Client: The target is small ribosomal subunit protein eS17 from Thermoplasma acidophilum.

Target sequence: MGSIRPFNVKRTAEELADKFPNVFGDKFEENKKKLEKMMPDVSKRTINMIAGYITRYAVKKKEKAKREIEENSLN

Starting minibinder: HLSEKEMAELIRSLGKALSAVVRKADVSPDYEGLANDFADVSTATQAGLRLAKGNKNLSPETRAEDVQDLQIRIALADIKAEQMKELAAQ

Backbone model:
């Protein structure tokens, strides 16, 4: 088996970010601290991977929402 | 009702249980067993959530933080359980 596979981690991160948009934001260290509290005995590598995917996904969502707002205000 | 300290101890214990299954998933090919383990963690964590929601010994701030934390853990366990079920079906 080995370590957590990248796309399973990616899907986990995206579902969490979608379910809890007011909890997980675009700040890596804040997301990491939240995950460390929930899973105190999970490896730093796993925590960092999940936090990284959450952060990147939250940034993408924020930028997409900004573009949609700008498009709507032109109408 | 659990005291604030007893509630924190329960939440810590649930976090250790979740962490143990996450670590087991790194080394075990027993995907059906892992799916059941994550589901069991979810069930136990849902019981913890009910205790936190009804616990008048918690300040409103502590109750809100504990409820949110437990909700996130339930979601994570449910997401992982589904992933293990998918692997078991392959």
């Amino acid at each position: 088996m080995g370590s957590i596979r990248p796309f399973n981690v990616k899907r986990t991160a995206e579902e969490l970010a979608d379910k809890f948009p007011n909890v997980f934001g675009d700040k890596f260290e804040e997301n990491k601290k939240k995950l460390e509290k929930m899973m105190p005995d999970v490896s730093k590598r796993t925590i960092n991977m999940i936090a990284g995917y959450i952060t990147r996904y939250a940034v993408k969502k924020k930028e997409k929402a900004k573009r949609e707002i700008e498009e709507n205000s032109l109408n | 009702h659990l005291s604030e300290k007893e509630m924190a101890e329960l939440i810590r214990s649930l976090g250790k249980a979740l962490s143990a299954v996450v670590r087991k998933a790194d080394v075990s090919p027993d995907y059906e067993g892992l799916a059941n383990d994550f589901a069991d963690v979810s069930t136990a964590t849902q019981a913890g959530l009910r205790l936190a929601k009804g616990n008048k010994n918690l300040s409103p701030e502590t109750r809100a933080e504990d409820v949110q934390d437990l909700q996130i853990r339930i979601a994570l366990a449910d997401i992982k359980a589904e992933q293990m079920k998918e692997l078991a079906a392959q």

Consultant: Every structure and every effect on binding here is a computational prediction, not a measurement.

Client: What happens to binding with valine in place of the binder's Gln68, phenylalanine in place of Gln71 and tryptophan in place of Ile72?

Consultant: It is predicted to drop sharply. The original residues, on helix 3, lie against target Phe20, Val23, Phe24 and Met38. The candidate cannot be placed reliably on the target, so contacts cannot explain the loss. The starting design remains the parent sequence.

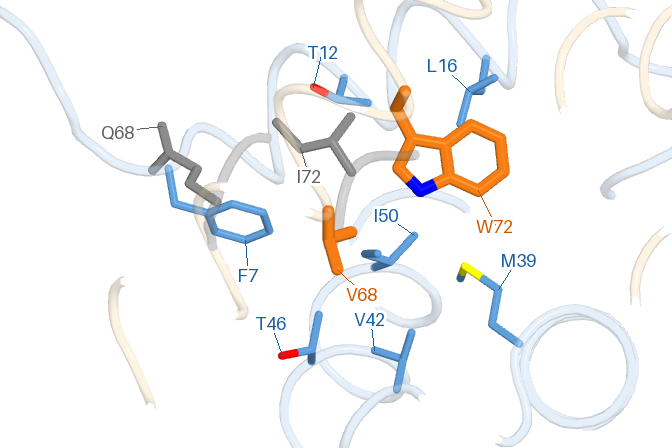
Tryptophan in place of Ile72 and valine in place of Gln68, with the old binder overlaid on the new pose: old side chains gray, new ones orange, and target residues, including Phe7, Leu16 and Met39, blue. Throughout, dashed lines are the polar contacts of just the one model drawn; the discussion ignores those that don't recur across predictions.

Client: Is histidine in place of Ile79 likely to make the binder stickier?

Consultant: No, it is predicted to be far less sticky. Ile79, on helix 3, rests against target Thr12, Glu15 and Leu16. Histidine trades Leu16 for target Arg11, and binder Leu76 also loses Leu16. A polar ring probably suits this partly hydrophobic spot poorly, and the change is dropped.

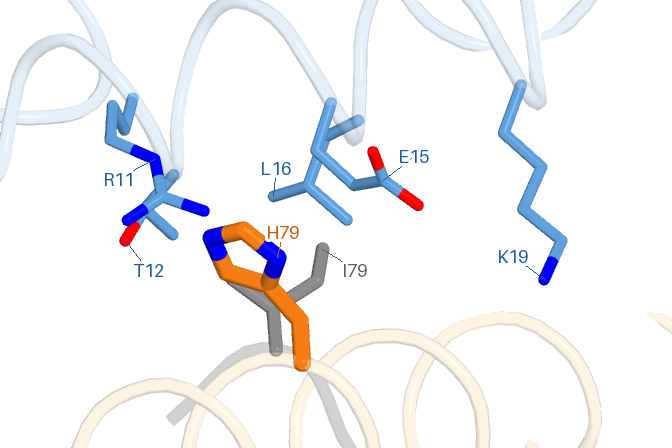
Histidine in place of Ile79, with target Arg11, Thr12, Glu15 and Leu16.

Client: Is binding better with asparagine in place of Ile79, or not?

Consultant: It is predicted to be worse. Asparagine hydrogen-bonds to target Thr12 and Glu15 but, like histidine, misses Leu16. Polar bonds apparently do not repay the lost hydrophobic packing, so isoleucine stays.

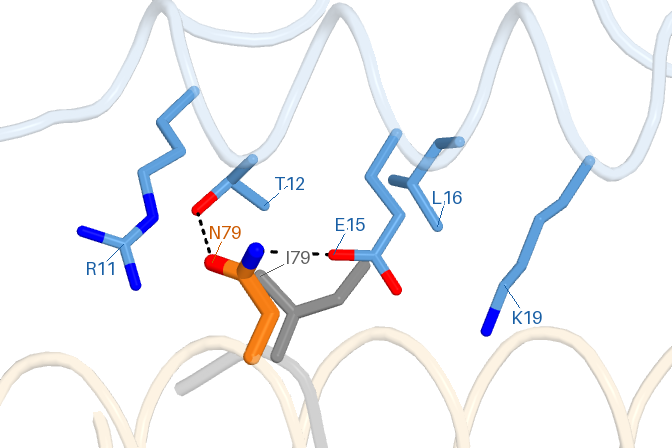
Asparagine in place of Ile79, with target Thr12, Glu15 and Leu16.

Client: Predict how valine in place of Ile72 and serine in place of Arg73 affect complex formation.

Consultant: Complex formation is predicted to be favoured, and this becomes the parent sequence. Valine keeps isoleucine's hydrophobic partners, while serine only grazes target Met38. Binder Glu65 and Asp69 gain salt bridges to target Lys37, and binder Ser19 gains a hydrogen bond to the backbone of target Asp41. Removing a positive charge near Lys37 may help, though neither change is tested alone.

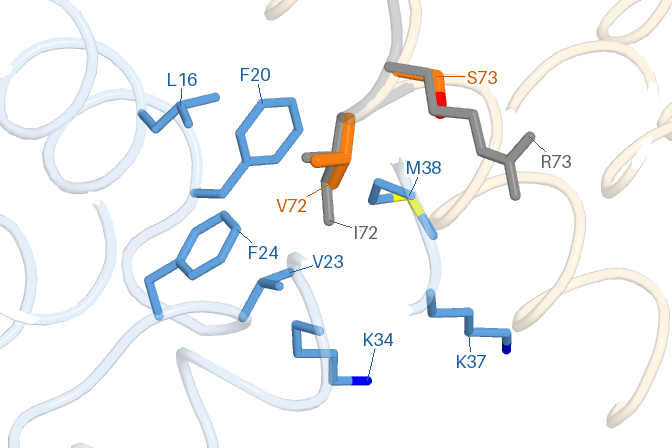
Valine in place of Ile72 and serine in place of Arg73, with target Phe20, Lys37 and Met38.

Client: What happens with glutamate in place of Gln68 and isoleucine in place of both Val72 and Ser73?

Consultant: Predicted binding goes up slightly. Glu68 still touches target Val23 and adds a salt bridge to target Lys34. Ile72 also reaches Lys34, and Ile73 restores packing against target Met38, although binder Glu65 loses its salt bridge. The credit cannot be divided, and all three changes carry forward.

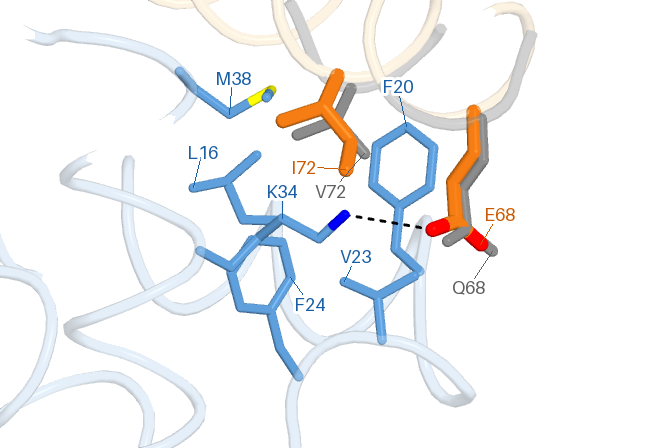
Isoleucine in place of Val72 and glutamate in place of Gln68, with target Val23, Lys34 and Met38.

Client: Are phenylalanine in place of Val22 and serine in place of Gln83 likely to make it stickier?

Consultant: No, predicted binding is about unchanged. On helix 1, Phe22 keeps target Val42 and adds Met39. On helix 3, the short serine gives up glutamine's hydrogen bonds to target Thr12 and the Asn8 backbone. Gain and loss may cancel, and neither change is kept.

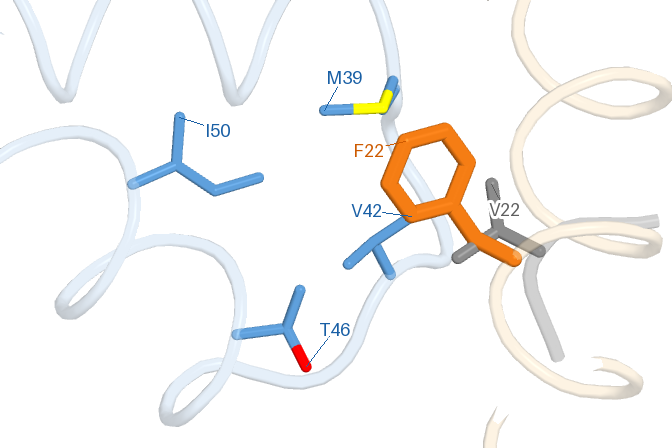
Phenylalanine in place of Val22, with target Met39 and Val42.

Client: Is binding better with asparagine in place of Ser19, lysine in place of Arg23 and glutamate in place of Gln71?

Consultant: No, it is predicted to be far worse, so the parent sequence stands. Ser19 and Arg23, on helix 1, both hydrogen-bond to the backbone of Asp41 in a target loop. Asn19 bonds to the target's Met38 backbone instead, and Lys23 finds no lasting partner. Binder Leu18 and Val22 also lose target Met39 and Val42, respectively. Glu71 keeps glutamine's contact with target Phe20, so the trouble probably lies on helix 1.

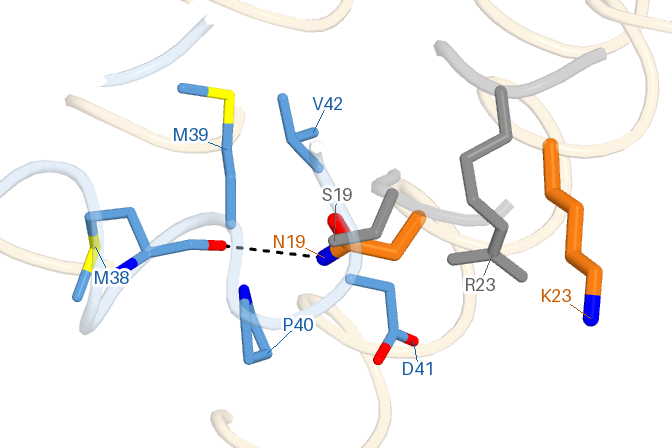
Asparagine in place of Ser19 and lysine in place of Arg23, with target Met38, Met39 and Asp41.

Client: Predict the outcome of phenylalanine in place of Lys80.

Consultant: Complex formation is predicted to be slightly favoured. The lysine, on helix 3, only brushes target Thr12, whereas the ring settles against target Phe7, Thr12 and Met39. Binder Val22 and Ala25 gain contact with Phe7 too. These largely hydrophobic surroundings plausibly prefer an uncharged side chain. Phe80 joins the parent sequence.

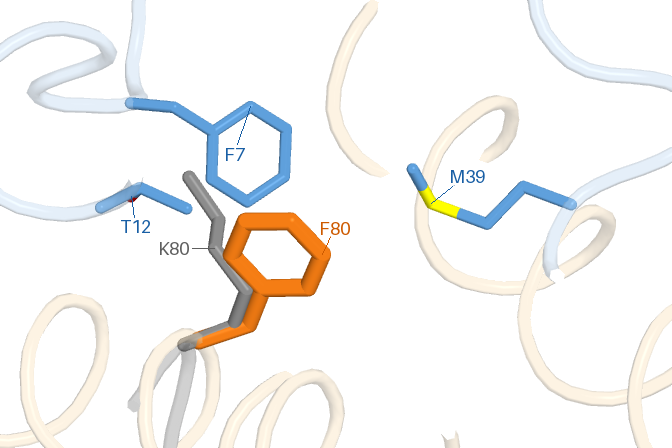
Phenylalanine in place of Lys80, with target Phe7, Thr12 and Met39.

Client: What happens to binding with alanine in place of Phe80?

Consultant: It is expected to stay put. Alanine keeps target Phe7 but loses Thr12 and Met39. That suggests the earlier gain owes more to removing lysine than to adding a ring. The parent sequence keeps Phe80.

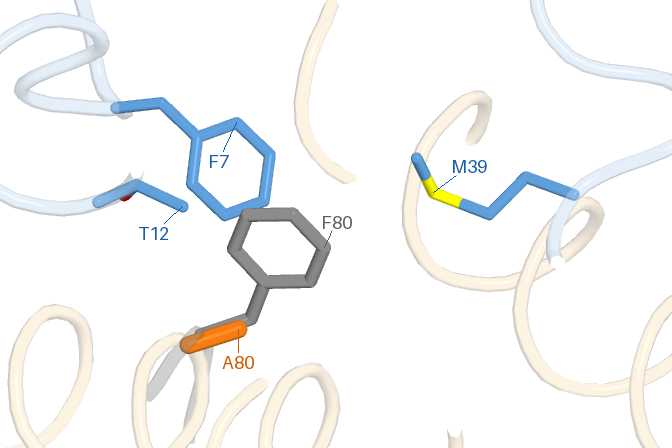
Alanine in place of Phe80, with target Phe7, Thr12 and Met39.

Client: Are glutamine in place of Gly15 and alanine in place of Asp69 likely to make it stickier?

Consultant: No, modelled binding is much the same, and neither is kept. Gly15, on helix 1, hardly meets the target, while glutamine lies against target Met38 and Pro40 and hydrogen-bonds to the Lys37 backbone. Ala69 forfeits salt bridges to target Lys34 and Lys37, which may offset that.

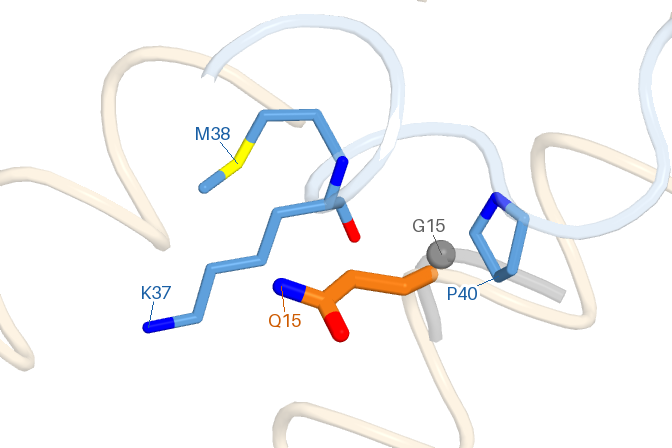
Glutamine in place of Gly15, with target Lys37, Met38 and Pro40.

Client: Is binding better with tryptophan in place of Ser19, leucine in place of Phe38 and isoleucine in place of Asp69?

Consultant: No, it is predicted to be worse, and the candidate is dropped. Trp19 reaches target Ile4, Met39, Val42 and Ile50 but leaves Asp41, and binder Leu18, Val22 and Arg23 lose their contacts with that loop. Leu38, on helix 2, still touches target Phe7, while Ile69 cannot make aspartate's salt bridges. Bulk at 19, lost charge at 69, or both could be responsible.

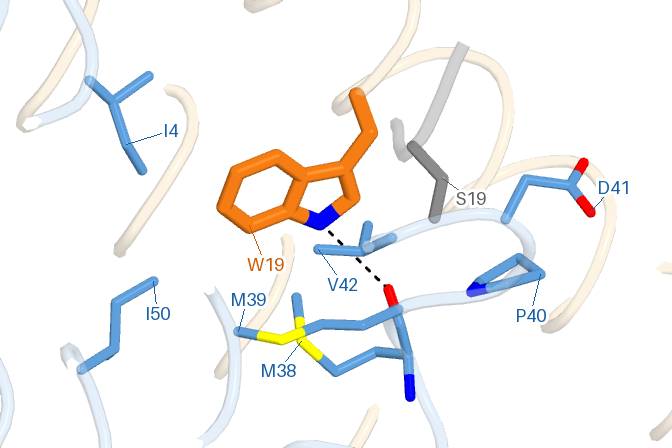
Tryptophan in place of Ser19, with target Ile4, Met39, Asp41 and Val42.

Client: Predict the outcome of glutamine in place of Arg12, asparagine in place of Gly33 and glutamate in place of Asp37.

Consultant: Complex formation is predicted to be strongly disfavoured, so none is kept. In the parent sequence, Arg12 on helix 1 only skims target Pro40, and the other two, on helix 2, have no consistent target partner. The candidate has no dependable bound arrangement, and the contacts leave the loss unexplained.

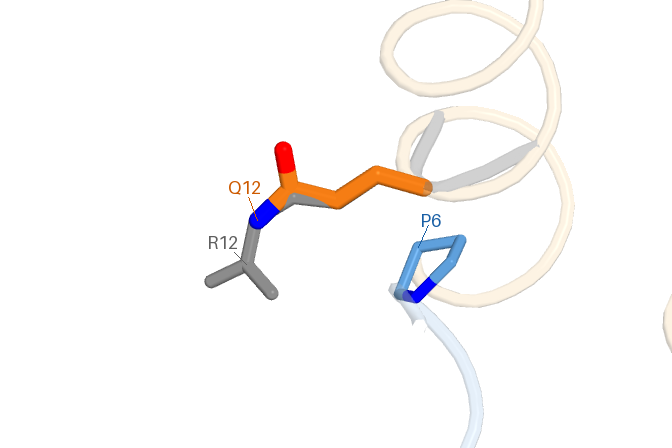
Glutamine in place of Arg12, with target Pro6 and the old binder overlaid on the new pose.

Client: What happens to binding with leucine in place of Ser19?

Consultant: It is predicted to fall steeply. Leucine touches target Met39, Pro40 and Val42, but loses serine's hydrogen bond to the Asp41 backbone. Binder Leu18, Val22 and Arg23 again lose their hold on the loop. The same happens in the asparagine and tryptophan candidates, suggesting that a larger side chain here unseats its neighbours. Serine stays.

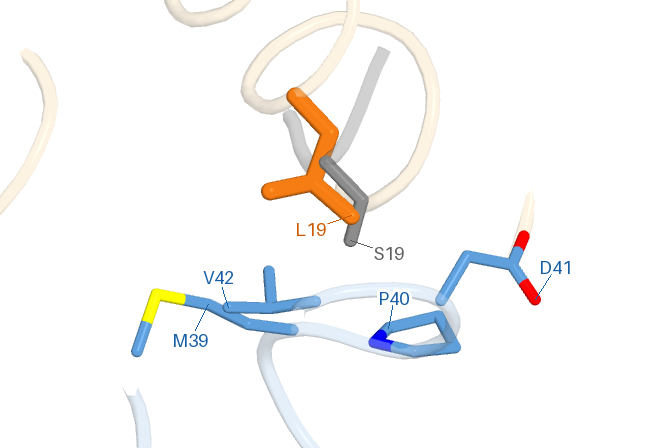
Leucine in place of Ser19, with target Met39, Pro40, Asp41 and Val42.

Client: Are glutamine in place of Arg12 and alanine in place of Leu87 likely to make it stickier?

Consultant: No, binding is expected to be about unchanged, and the parent sequence stands. Gln12 skims target Pro40 as arginine does, and Ala87, near the end of helix 3, gives up target Pro6 at little apparent cost. Since Gln12 is tolerated here, its earlier candidate more likely suffers from the changes at 33 or 37.

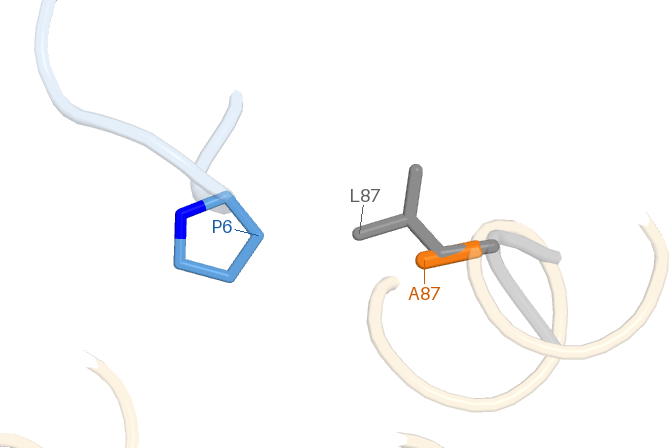
Alanine in place of Leu87, with target Pro6.

Client: Is binding better with only glutamate in place of Gln71?

Consultant: Not better; it is predicted to be about the same, so Gln71 stays. Both similarly shaped side chains lean on target Phe20. This supports tracing the earlier loss with Glu71 to the accompanying changes at 19 and 23.

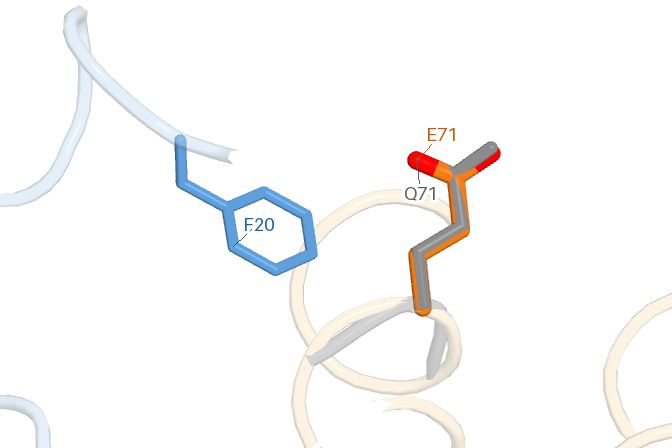
Glutamate in place of Gln71, with target Phe20.

Client: Predict the outcome of arginine in place of Ile72 and tyrosine in place of Ala75.

Consultant: Complex formation is predicted to be strongly disfavoured. Arg72 keeps target Phe20, Val23 and Met38 but loses Phe24. Tyr75, a turn along helix 3, extends beyond target Phe20 to Glu15 and Lys19. A charge in the hydrophobic patch or crowding by the ring could explain it, and neither change is kept.

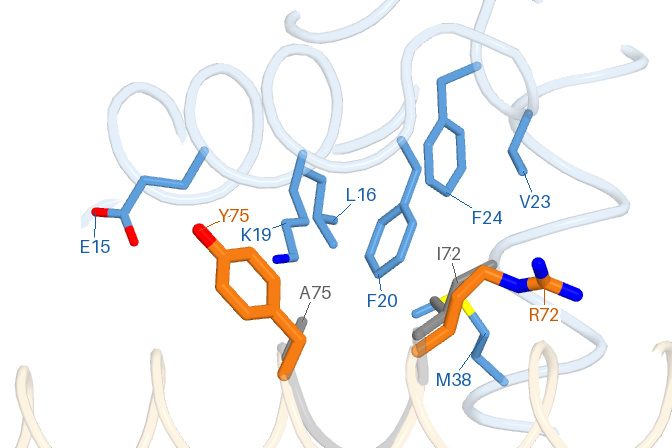
Arginine in place of Ile72 and tyrosine in place of Ala75, with target Lys19, Phe20, Phe24 and Met38.

Client: What happens to binding with alanine in place of Gly15?

Consultant: It is predicted to hold steady, so glycine stays. The added methyl meets target Met38 and Pro40, which glycine scarcely reaches. Binder Arg23 gains a salt bridge to target Asp41, while binder Ser19 loses its hydrogen bond there, so that bond alone seems dispensable.

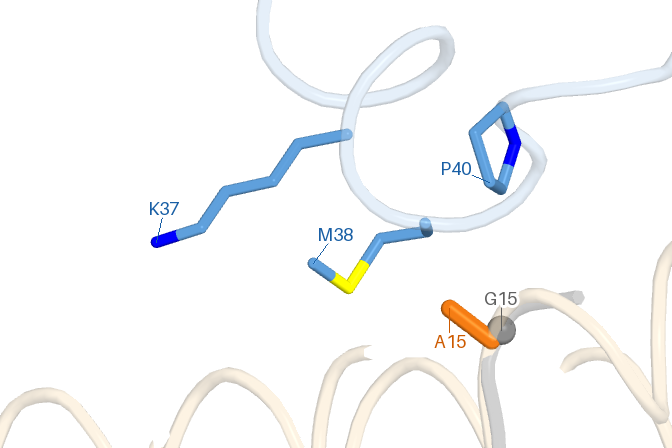
Alanine in place of Gly15, with target Lys37, Met38 and Pro40.

Client: Which design comes out best overall?

Consultant: The one with glutamate in place of Gln68, isoleucine in place of Arg73 and phenylalanine in place of Lys80. It is predicted to bind far better than the start, with a confidently modelled interface.

Final sequence: HLSEKEMAELIRSLGKALSAVVRKADVSPDYEGLANDFADVSTATQAGLRLAKGNKNLSPETRAEDVEDLQIIIALADIFAEQMKELAAQ

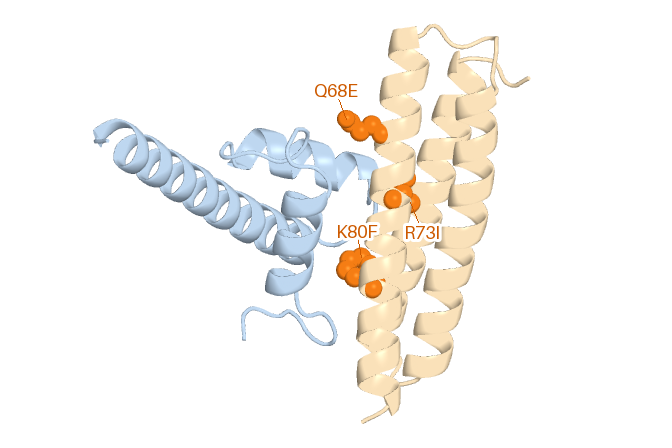
The whole final complex, with the target pale blue, the binder pale orange and side chains that differ from the start as orange spheres.

Client: What does this target want from a binder?

Consultant: The predictions favor a hydrophobic face on helix 3: Ile72 against target Phe20, Val23, Phe24 and Met38, and Leu76 and Ile79 against target Leu16. They prefer uncharged residues at binder positions 73 and 80, with alanine serving about as well as phenylalanine at 80. Around that face, acidic binder residues 68 and 69 pair with the target's Lys34 and Lys37 patch, binder Gln83 hydrogen-bonds to target Asn8 and Thr12, and binder Glu86 pairs with target Arg11.

On helix 1, they favor a small serine at 19, which appears to let binder Leu18, Val22 and Arg23 sit against the target loop from Met39 to Val42. They argue against larger residues at 19 and polar ones at 79. Less certainly, because those changes come in groups, they also warn against bulk or charge at 72, a large ring at 75, and altering binder Gly33 and Asp37.